Researcher: The target is a CHRD domain-containing protein: MHRMLRLSLLACAALLSAAPLAHAEMIMLKSELKAANEVPPNASTASGAAEASFDTSTKTLTWKVTFSGLSGPPIGAHFHGPSEPGKTAGIVLPFKSPEPPITGAAALTDAQAADLLAGKWYANIHTQANPGGEIRGQMTRQ
The starting minibinder is: MTFIEFFKELLEEYKDETILAFVFKIIFIRLQRFAKKKGKKSPLDLSEEELDEFADEFKEKLKYF

This is the structural model for those sequences.
């Protein structure tokens, strides 16, 4: 009985100690999507959140975007850039669907990664009432 | 520019189908608003000259999705 318990505890400890190395090269980014951030700002009370992780070794971005309270169904959602807050940019990365939760992954070019990590990408949600965007937020490193 | 030239430029500019489909949604919404501003019930009621005017105006706004 005691030998089987000791072996099980050692196997669990080994599994736990192996896990941390998988995340050594991940950069976390977050955004709060608000109508006040839009260009031009609008009166919508909708809000959203974007979370992303960037793997510097594979140059892969993985994201999740959620939101609620839009004036109507979303007609499009994307990352835009490069742009500072208060300015606009074209679509740099379209999402497959604008329906929340929005999830995806993509490999970035070096130029795209530099812009993203400099805080020059924003998530943007488009609606019929606000075709240029109802809510947006810059993606910022944590 | 003419409305036909405008559509040709869109097809040349936007090769990604997902982006292009989104751009057409935006164009249709703005056409409906433009038609309403001109006192028309539908974009189908716009004249060639009115469509050309829309094309000139909307081309500038394409920069700012």
């Amino acid at each position: 009985m005691h030998r089987m318990l000791r072996l099980s505890l050692l196997a669990c400890a080994a599994l736990l100690s192996a896990a941390p190395l998988a995340h050594a090269e991940m950069i976390m980014l977050k955004s709060e999507l608000k109508a006040a951030n839009e260009v031009p700002p609008n009166a919508s009370t909708a809000s959203g959140a974007a979370e992303a992780s960037f793997d510097t070794s594979t140059k892969t971005l993985t994201w999740k975007v959620t939101f609620s309270g839009l004036s109507g169904p979303p007609i499009g959602a994307h990352f835009h850039g490069p742009s500072e807050p208060g300015k606009t940019a074209g679509i740099v990365l379209p999402f497959k669907s604008p329906e929340p939760p929005i999830t995806g992954a993509a490999a970035l070019t070096d130029a795209q990664a530099a812009d993203l990590l400099a805080g020059k990408w924003y998530a943007n949600i488009h609606t019929q009432a606000n075709p240029g965007g109802e809510i947006r937020g810059q993606m910022t490193r944590q | 520019m003419t409305f036909i030239e405008f559509f040709k430029e869109l097809l040349e500019e936007y090769k990604d189908e997902t982006i292009l489909a989104f751009v057409f949604k935006i164009i249709f919404i703005r056409l409906q608003r433009f038609a309403k501003k001109k006192g028309k019930k539908s974009p189908l009621d716009l004249s060639e000259e009115e469509l050309d005017e829309f094309a000139d105006e909307f081309k500038e706004k394409l920069k700012y999705f």

Modeller: Every structure and change in binding described here is a computed prediction, not a measurement.

Researcher: How would binding to the target shift if the binder took on I29M and Y64F?

Modeller: It would likely weaken sharply. The binder's I29, in helix 2, rests against target Q128 and P131, while Y64, in helix 3, grazes target T88. With a flexible methionine and a ring lacking its hydroxyl, no reliable pose emerges, and neither substitution can be singled out. The starting design remains the template.

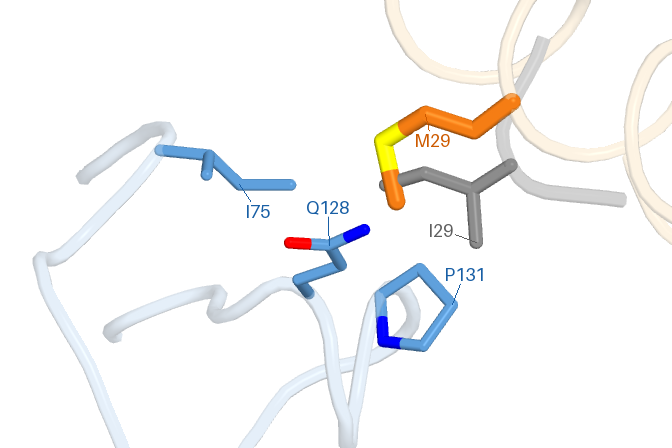
I29M is shown with target I75, Q128 and P131, with the old side chain gray, the new one orange and target residues blue. The close-ups each come from a single predicted structure, whose polar contacts are dashed; only those that persist from model to model count as bonds in the text.

Researcher: How do I19P, I26T and F65Q look for binding?

Modeller: Poor; predicted binding deteriorates greatly. Binder I19 packs against target I91 and P94, I26 meets target P131, and the terminal F65 brushes target H80, H126 and G132. The variant cannot be placed confidently. Proline may distort helix 2, and the other substitutions make nonpolar positions polar.

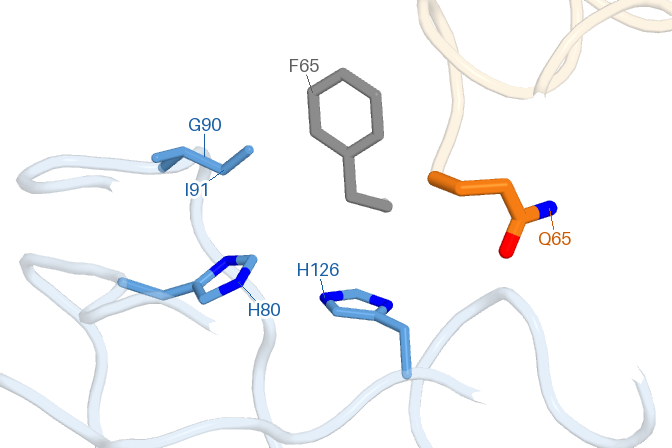
F65Q is overlaid on the template's pose beside target H80, G90, I91 and H126.

Researcher: Would F22L, I26L and I29L make the binder better?

Modeller: Probably not; it looks far worse. Binder F22, in helix 2, nestles among target I75, G76, H78, I91 and H126, all in strands. Leucines keep this helix face hydrophobic yet yield no dependable pose, suggesting that shape matters too.

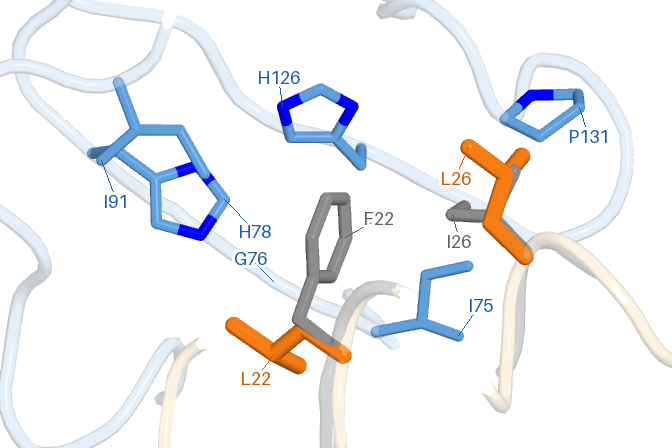
F22L and I26L are overlaid on the template's pose near target I75, H78, I91, H126 and P131.

Researcher: Any binding penalty from R33N and K63H?

Modeller: None predicted, and no bonus either, so the template stays. Binder R33 hydrogen-bonds to the backbone of target Q128 and A129, which the shorter asparagine does not. Position 63 trades a glancing contact with target T88 for one with G90. Binder I19 loses target P94, but gains may compensate: binder T18 and K25 pack against target P94 and I75, respectively, and F65 makes a backbone hydrogen bond to target Y122.

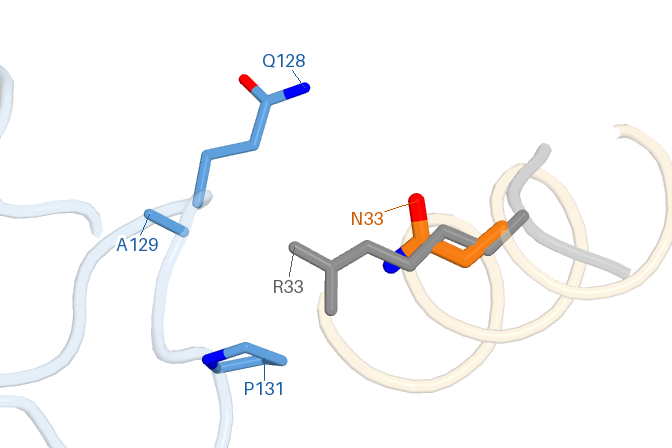
R33N is shown with target Q128, A129 and P131.

Researcher: How would binding shift with I19W, F22T and F65T?

Modeller: It would likely weaken greatly. Tryptophan adds bulk where the binder meets target I91 and P94, while small threonines replace two aromatic rings. No trustworthy pose remains to separate these effects.

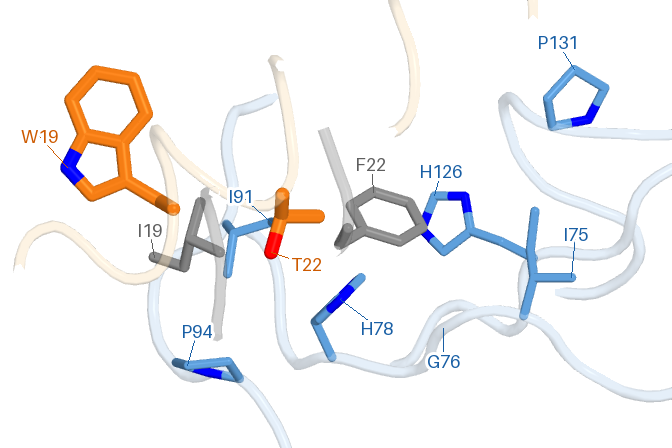
F22T and I19W are overlaid on the template's pose near target I75, H78, I91, P94 and H126.

Researcher: How do T18K and I26V look for binding?

Modeller: Promising: predicted binding improves, and both enter the template. In helix 2, T18 skims target P94 and F95, whereas lysine skims target K96. Valine keeps isoleucine's branched shape and its packing against target P131. These small differences don't explain the gain.

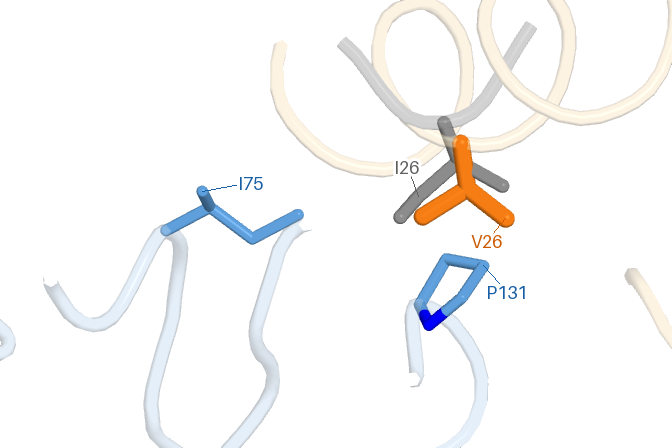
I26V is shown with target I75 and P131.

Researcher: Would I19V make the binder better?

Modeller: Probably, yes, and it joins the template. Valine, one carbon smaller, keeps the contact with target P94 but gives up target I91. A compact side chain may fit here more comfortably, though the contacts alone don't show why.

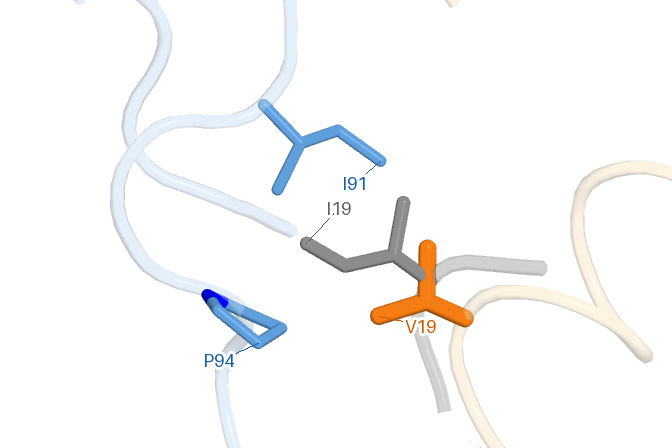
I19V is shown with target I91 and P94.

Researcher: Any binding penalty from R30I and K63R?

Modeller: None expected, but no bonus, so neither is kept. Both sit at the fringe: binder position 30 goes from grazing target G132 to grazing P131, and position 63 stays positive and only brushes target G90. Binder Y64 gains packing against target T88, without evident benefit.

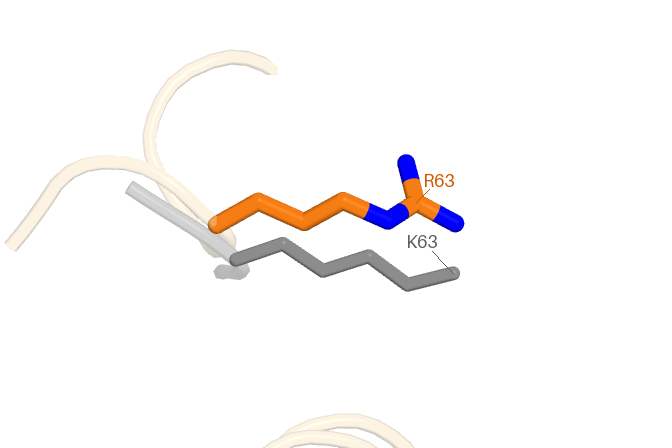
K63R is shown, with no target residue close enough to draw.

Researcher: How would binding shift with R33I, Y64T and F65Y?

Modeller: It would likely weaken sharply. Isoleucine cannot make arginine's hydrogen bonds to target Q128 and A129, and position 64 moves from target A89 to T88. Y65 keeps the backbone hydrogen bond that the template's F65 now makes to target H80, and adds packing against target P131 and G132. Binder V19 also reaches target I91. Added contacts evidently don't guarantee improvement.

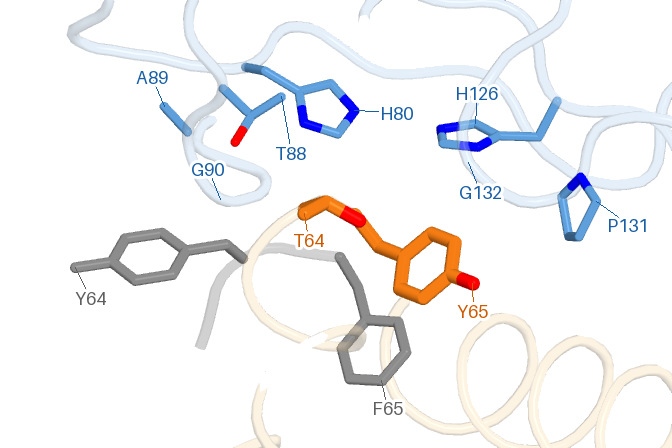
F65Y and Y64T are shown with target H80, T88, A89, P131 and G132.

Researcher: How does F22R look for binding?

Modeller: Poor; modelled binding deteriorates greatly, and no convincing pose survives. This trial isolates binder position 22. A flexible, charged chain presumably cannot replace a flat, nonpolar ring among the target's isoleucines and histidines.

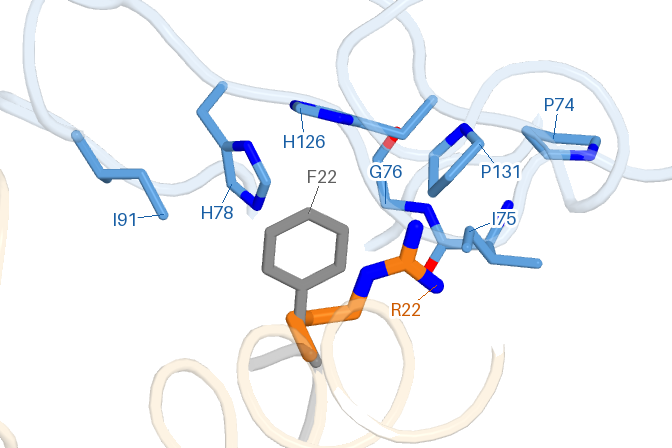
F22R is overlaid on the template's pose near target I75, G76, H78, I91 and H126.

Researcher: Would K63Q and F65H make the binder better?

Modeller: Probably not; it looks far worse, with no reliable placement. Binder K63 only brushes target G90, and histidine could in principle keep F65's backbone bond to target H80. The contacts leave the drop unexplained, but the binder's tail appears sensitive.

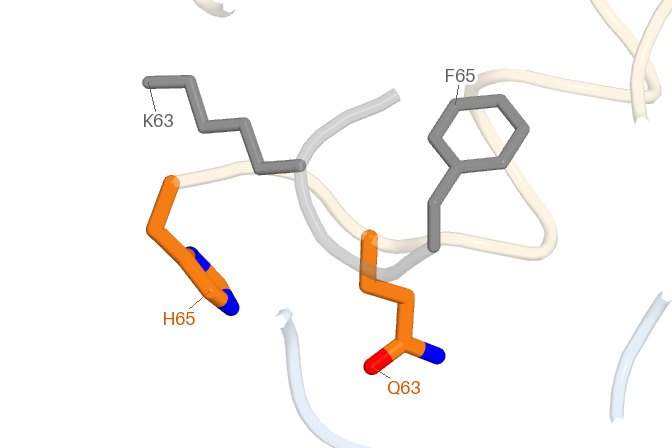
F65H and K63Q are overlaid on the template's pose, with no target residue close enough to draw.

Researcher: Any binding penalty from V23I, K63E and Y64S?

Modeller: Yes, a predicted penalty. Binder position 23 has no lasting target contact either way. E63 gains a backbone-to-backbone hydrogen bond with target A89, position 64 shifts from target A89 to T88, and binder F65 gains a backbone bond to target Y122. None of this accounts for the decline.

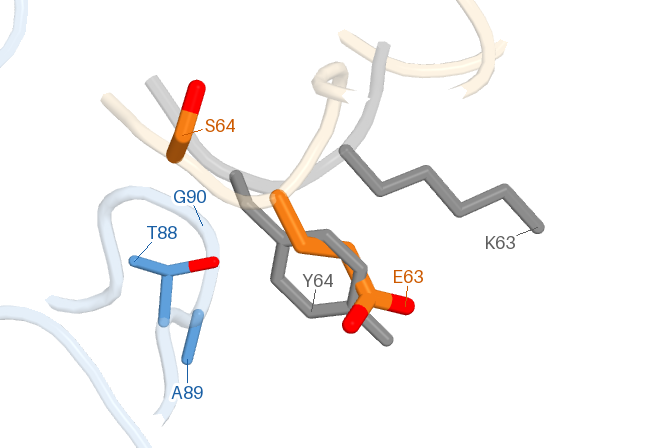
Y64S and K63E are shown near target T88, A89 and G90, with the template overlaid on the variant's pose.

Researcher: How would binding shift with F22S and V26L?

Modeller: It would likely weaken greatly. The binder adopts a different pose: S22 hydrogen-bonds to target D55 and T58 and packs against D55 and T60, while L26 leaves target P131 for target M26 and T62. Losing the ring plausibly removes the anchor for the original site.

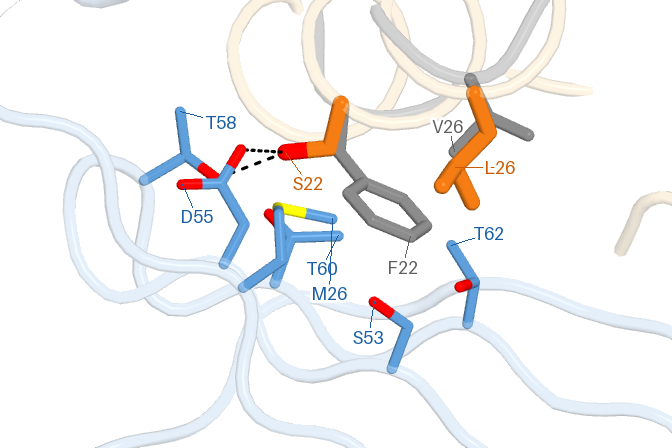
F22S and V26L are shown near target M26, D55, T58, T60 and T62, with the template overlaid on the variant's pose.

Researcher: How do R33M and F65Q look for binding?

Modeller: Poor; computed binding deteriorates sharply. Methionine loses the bonds to target Q128 and A129. Q65 exchanges the bond to target H80 for one to target V39's backbone and lies against target T88 and G132, while binder K25 gains target I75. Since R33's bonds can be lost without net cost in the R33N trial, the missing ring is a plausible but unproven cause.

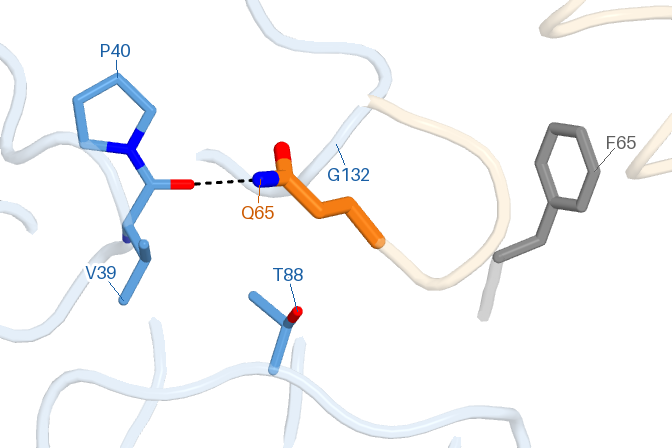
F65Q is shown with target V39, P40, T88 and G132.

Researcher: Would F22N make the binder better?

Modeller: Probably not; it looks far worse and has no credible pose. Small, polar asparagine presumably cannot cover the target patch around I75 and I91. As it is neutral, arginine's charge is unlikely to be the whole problem at this position.

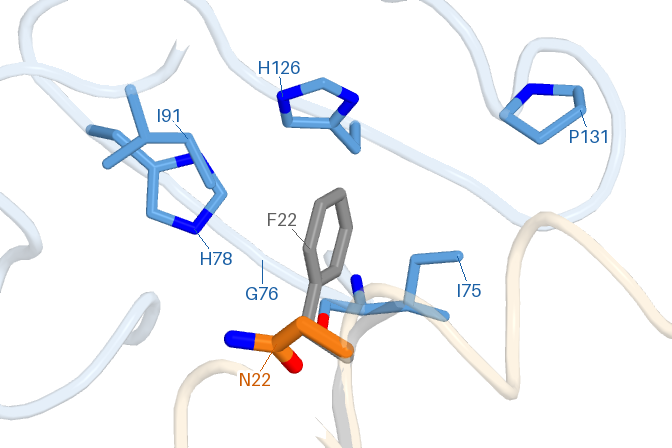
F22N is overlaid on the template's pose near target I75, G76, H78, I91 and H126.

Researcher: Any binding penalty from R33M, K63N and F65S?

Modeller: Yes, a large one is predicted. The binder gives up its hydrogen-bond donor to target Q128 and A129, a positive charge near target G90, and its terminal ring. The pose is too uncertain to apportion blame.

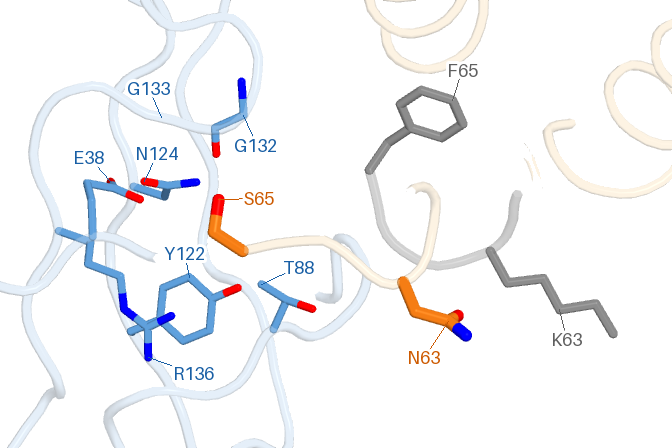
F65S and K63N are overlaid on the template's pose near target T88, Y122, N124 and G132.

Researcher: How would binding shift with V26S, K63L and Y64I?

Modeller: It would likely weaken greatly, leaving no well-defined pose. Serine puts a hydroxyl where valine meets the nonpolar ring of target P131, which may be costly. Helix 3 also gains aliphatic side chains near target G90 and A89, so the cause stays open.

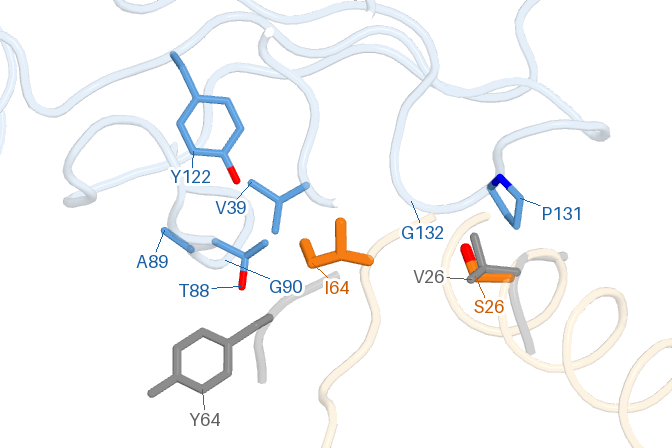
Y64I and V26S are overlaid on the template's pose near target T88, A89, G90 and P131.

Researcher: How do R30Y, L62V and Y64S look for binding?

Modeller: Promising: predicted binding improves, and all three enter the template. Where R30 grazes target G132, tyrosine rests against target P131, and aromatic rings often pair well with proline. S64 keeps the contact with target A89 and adds packing and a hydrogen bond with target T88. Position 62 still has no steady contact, while binder K25 gains target I75. Y64S also appears in a worse variant, so credit belongs to the combination.

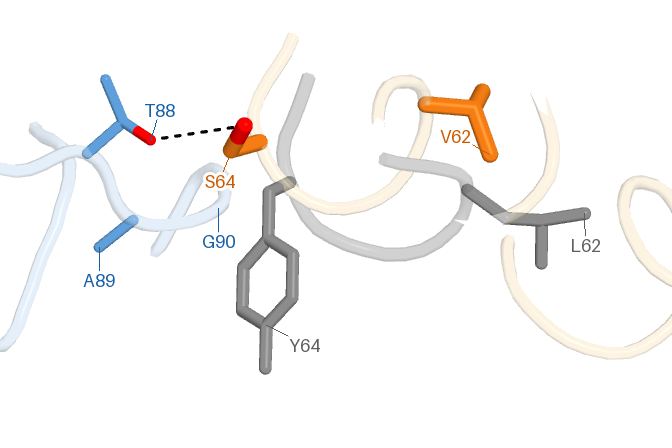
Y64S and L62V are shown with target T88, A89 and G90.

Researcher: Would F22I and F65Y make the binder better?

Modeller: Probably not; it looks far worse and cannot be placed reliably. In this template, F65 only skims target H80, I91 and H126, and tyrosine adds a hydroxyl there. Isoleucine at 22 is hydrophobic but lacks the flat ring, which may matter more, though this trial doesn't separate them.

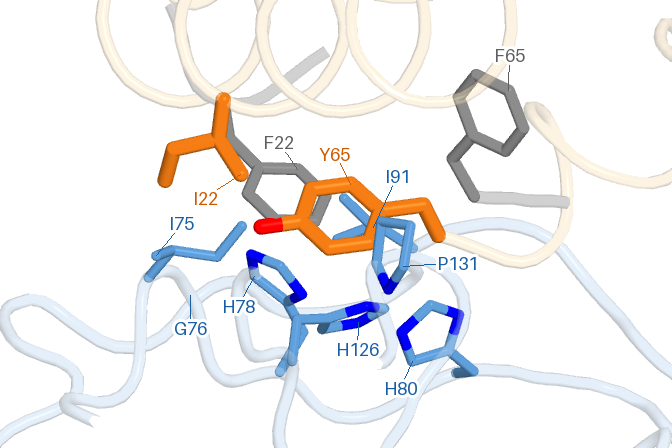
F22I and F65Y are shown with target I75, H78, H80, I91 and H126.

Researcher: Which design is best overall?

Modeller: The one carrying T18K, I19V, I26V, R30Y, L62V and Y64S. It is predicted to bind far better than the start, with a confidently modelled interface.
Its sequence is: MTFIEFFKELLEEYKDEKVLAFVFKVIFIYLQRFAKKKGKKSPLDLSEEELDEFADEFKEKVKSF

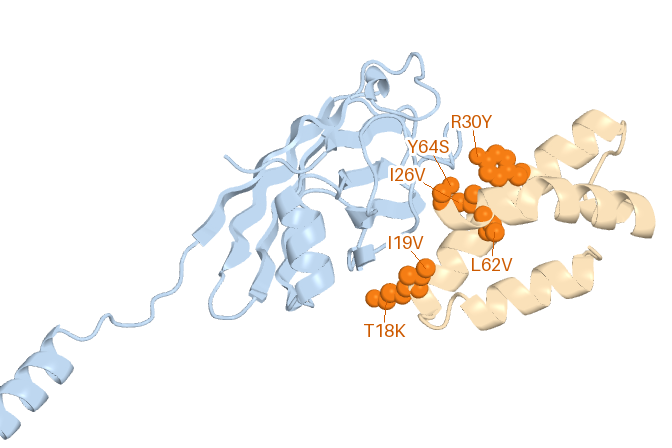
The final complex shows the target in pale blue, the binder in pale orange and side chains differing from the start as orange spheres.

Researcher: What does this target want from a binder?

Modeller: The predictions favor a largely hydrophobic helix 2 face built around F22, whose ring sits among target I75, G76, H78, I91 and H126. Compact valines at binder positions 19 and 26 suit target P94 and P131, respectively. Binder I29 and Y30 add nonpolar and aromatic packing around that same P131, and K25 leans on target I75. Binder R33 donates hydrogen bonds to the backbone of target Q128 and A129, although one variant holds level without them. On helix 3, a small hydroxyl-bearing residue at 64 suits target T88 and A89, at least alongside binder Y30 and V62.

Above all, the predictions argue against replacing F22, whether with a charged, polar or aliphatic residue, though only arginine and asparagine are tried alone. They also favor keeping binder I29 and F65, and avoiding polar residues at 26 and proline or tryptophan at 19. Every variant that departs from these preferences looks far worse, but always with other substitutions present.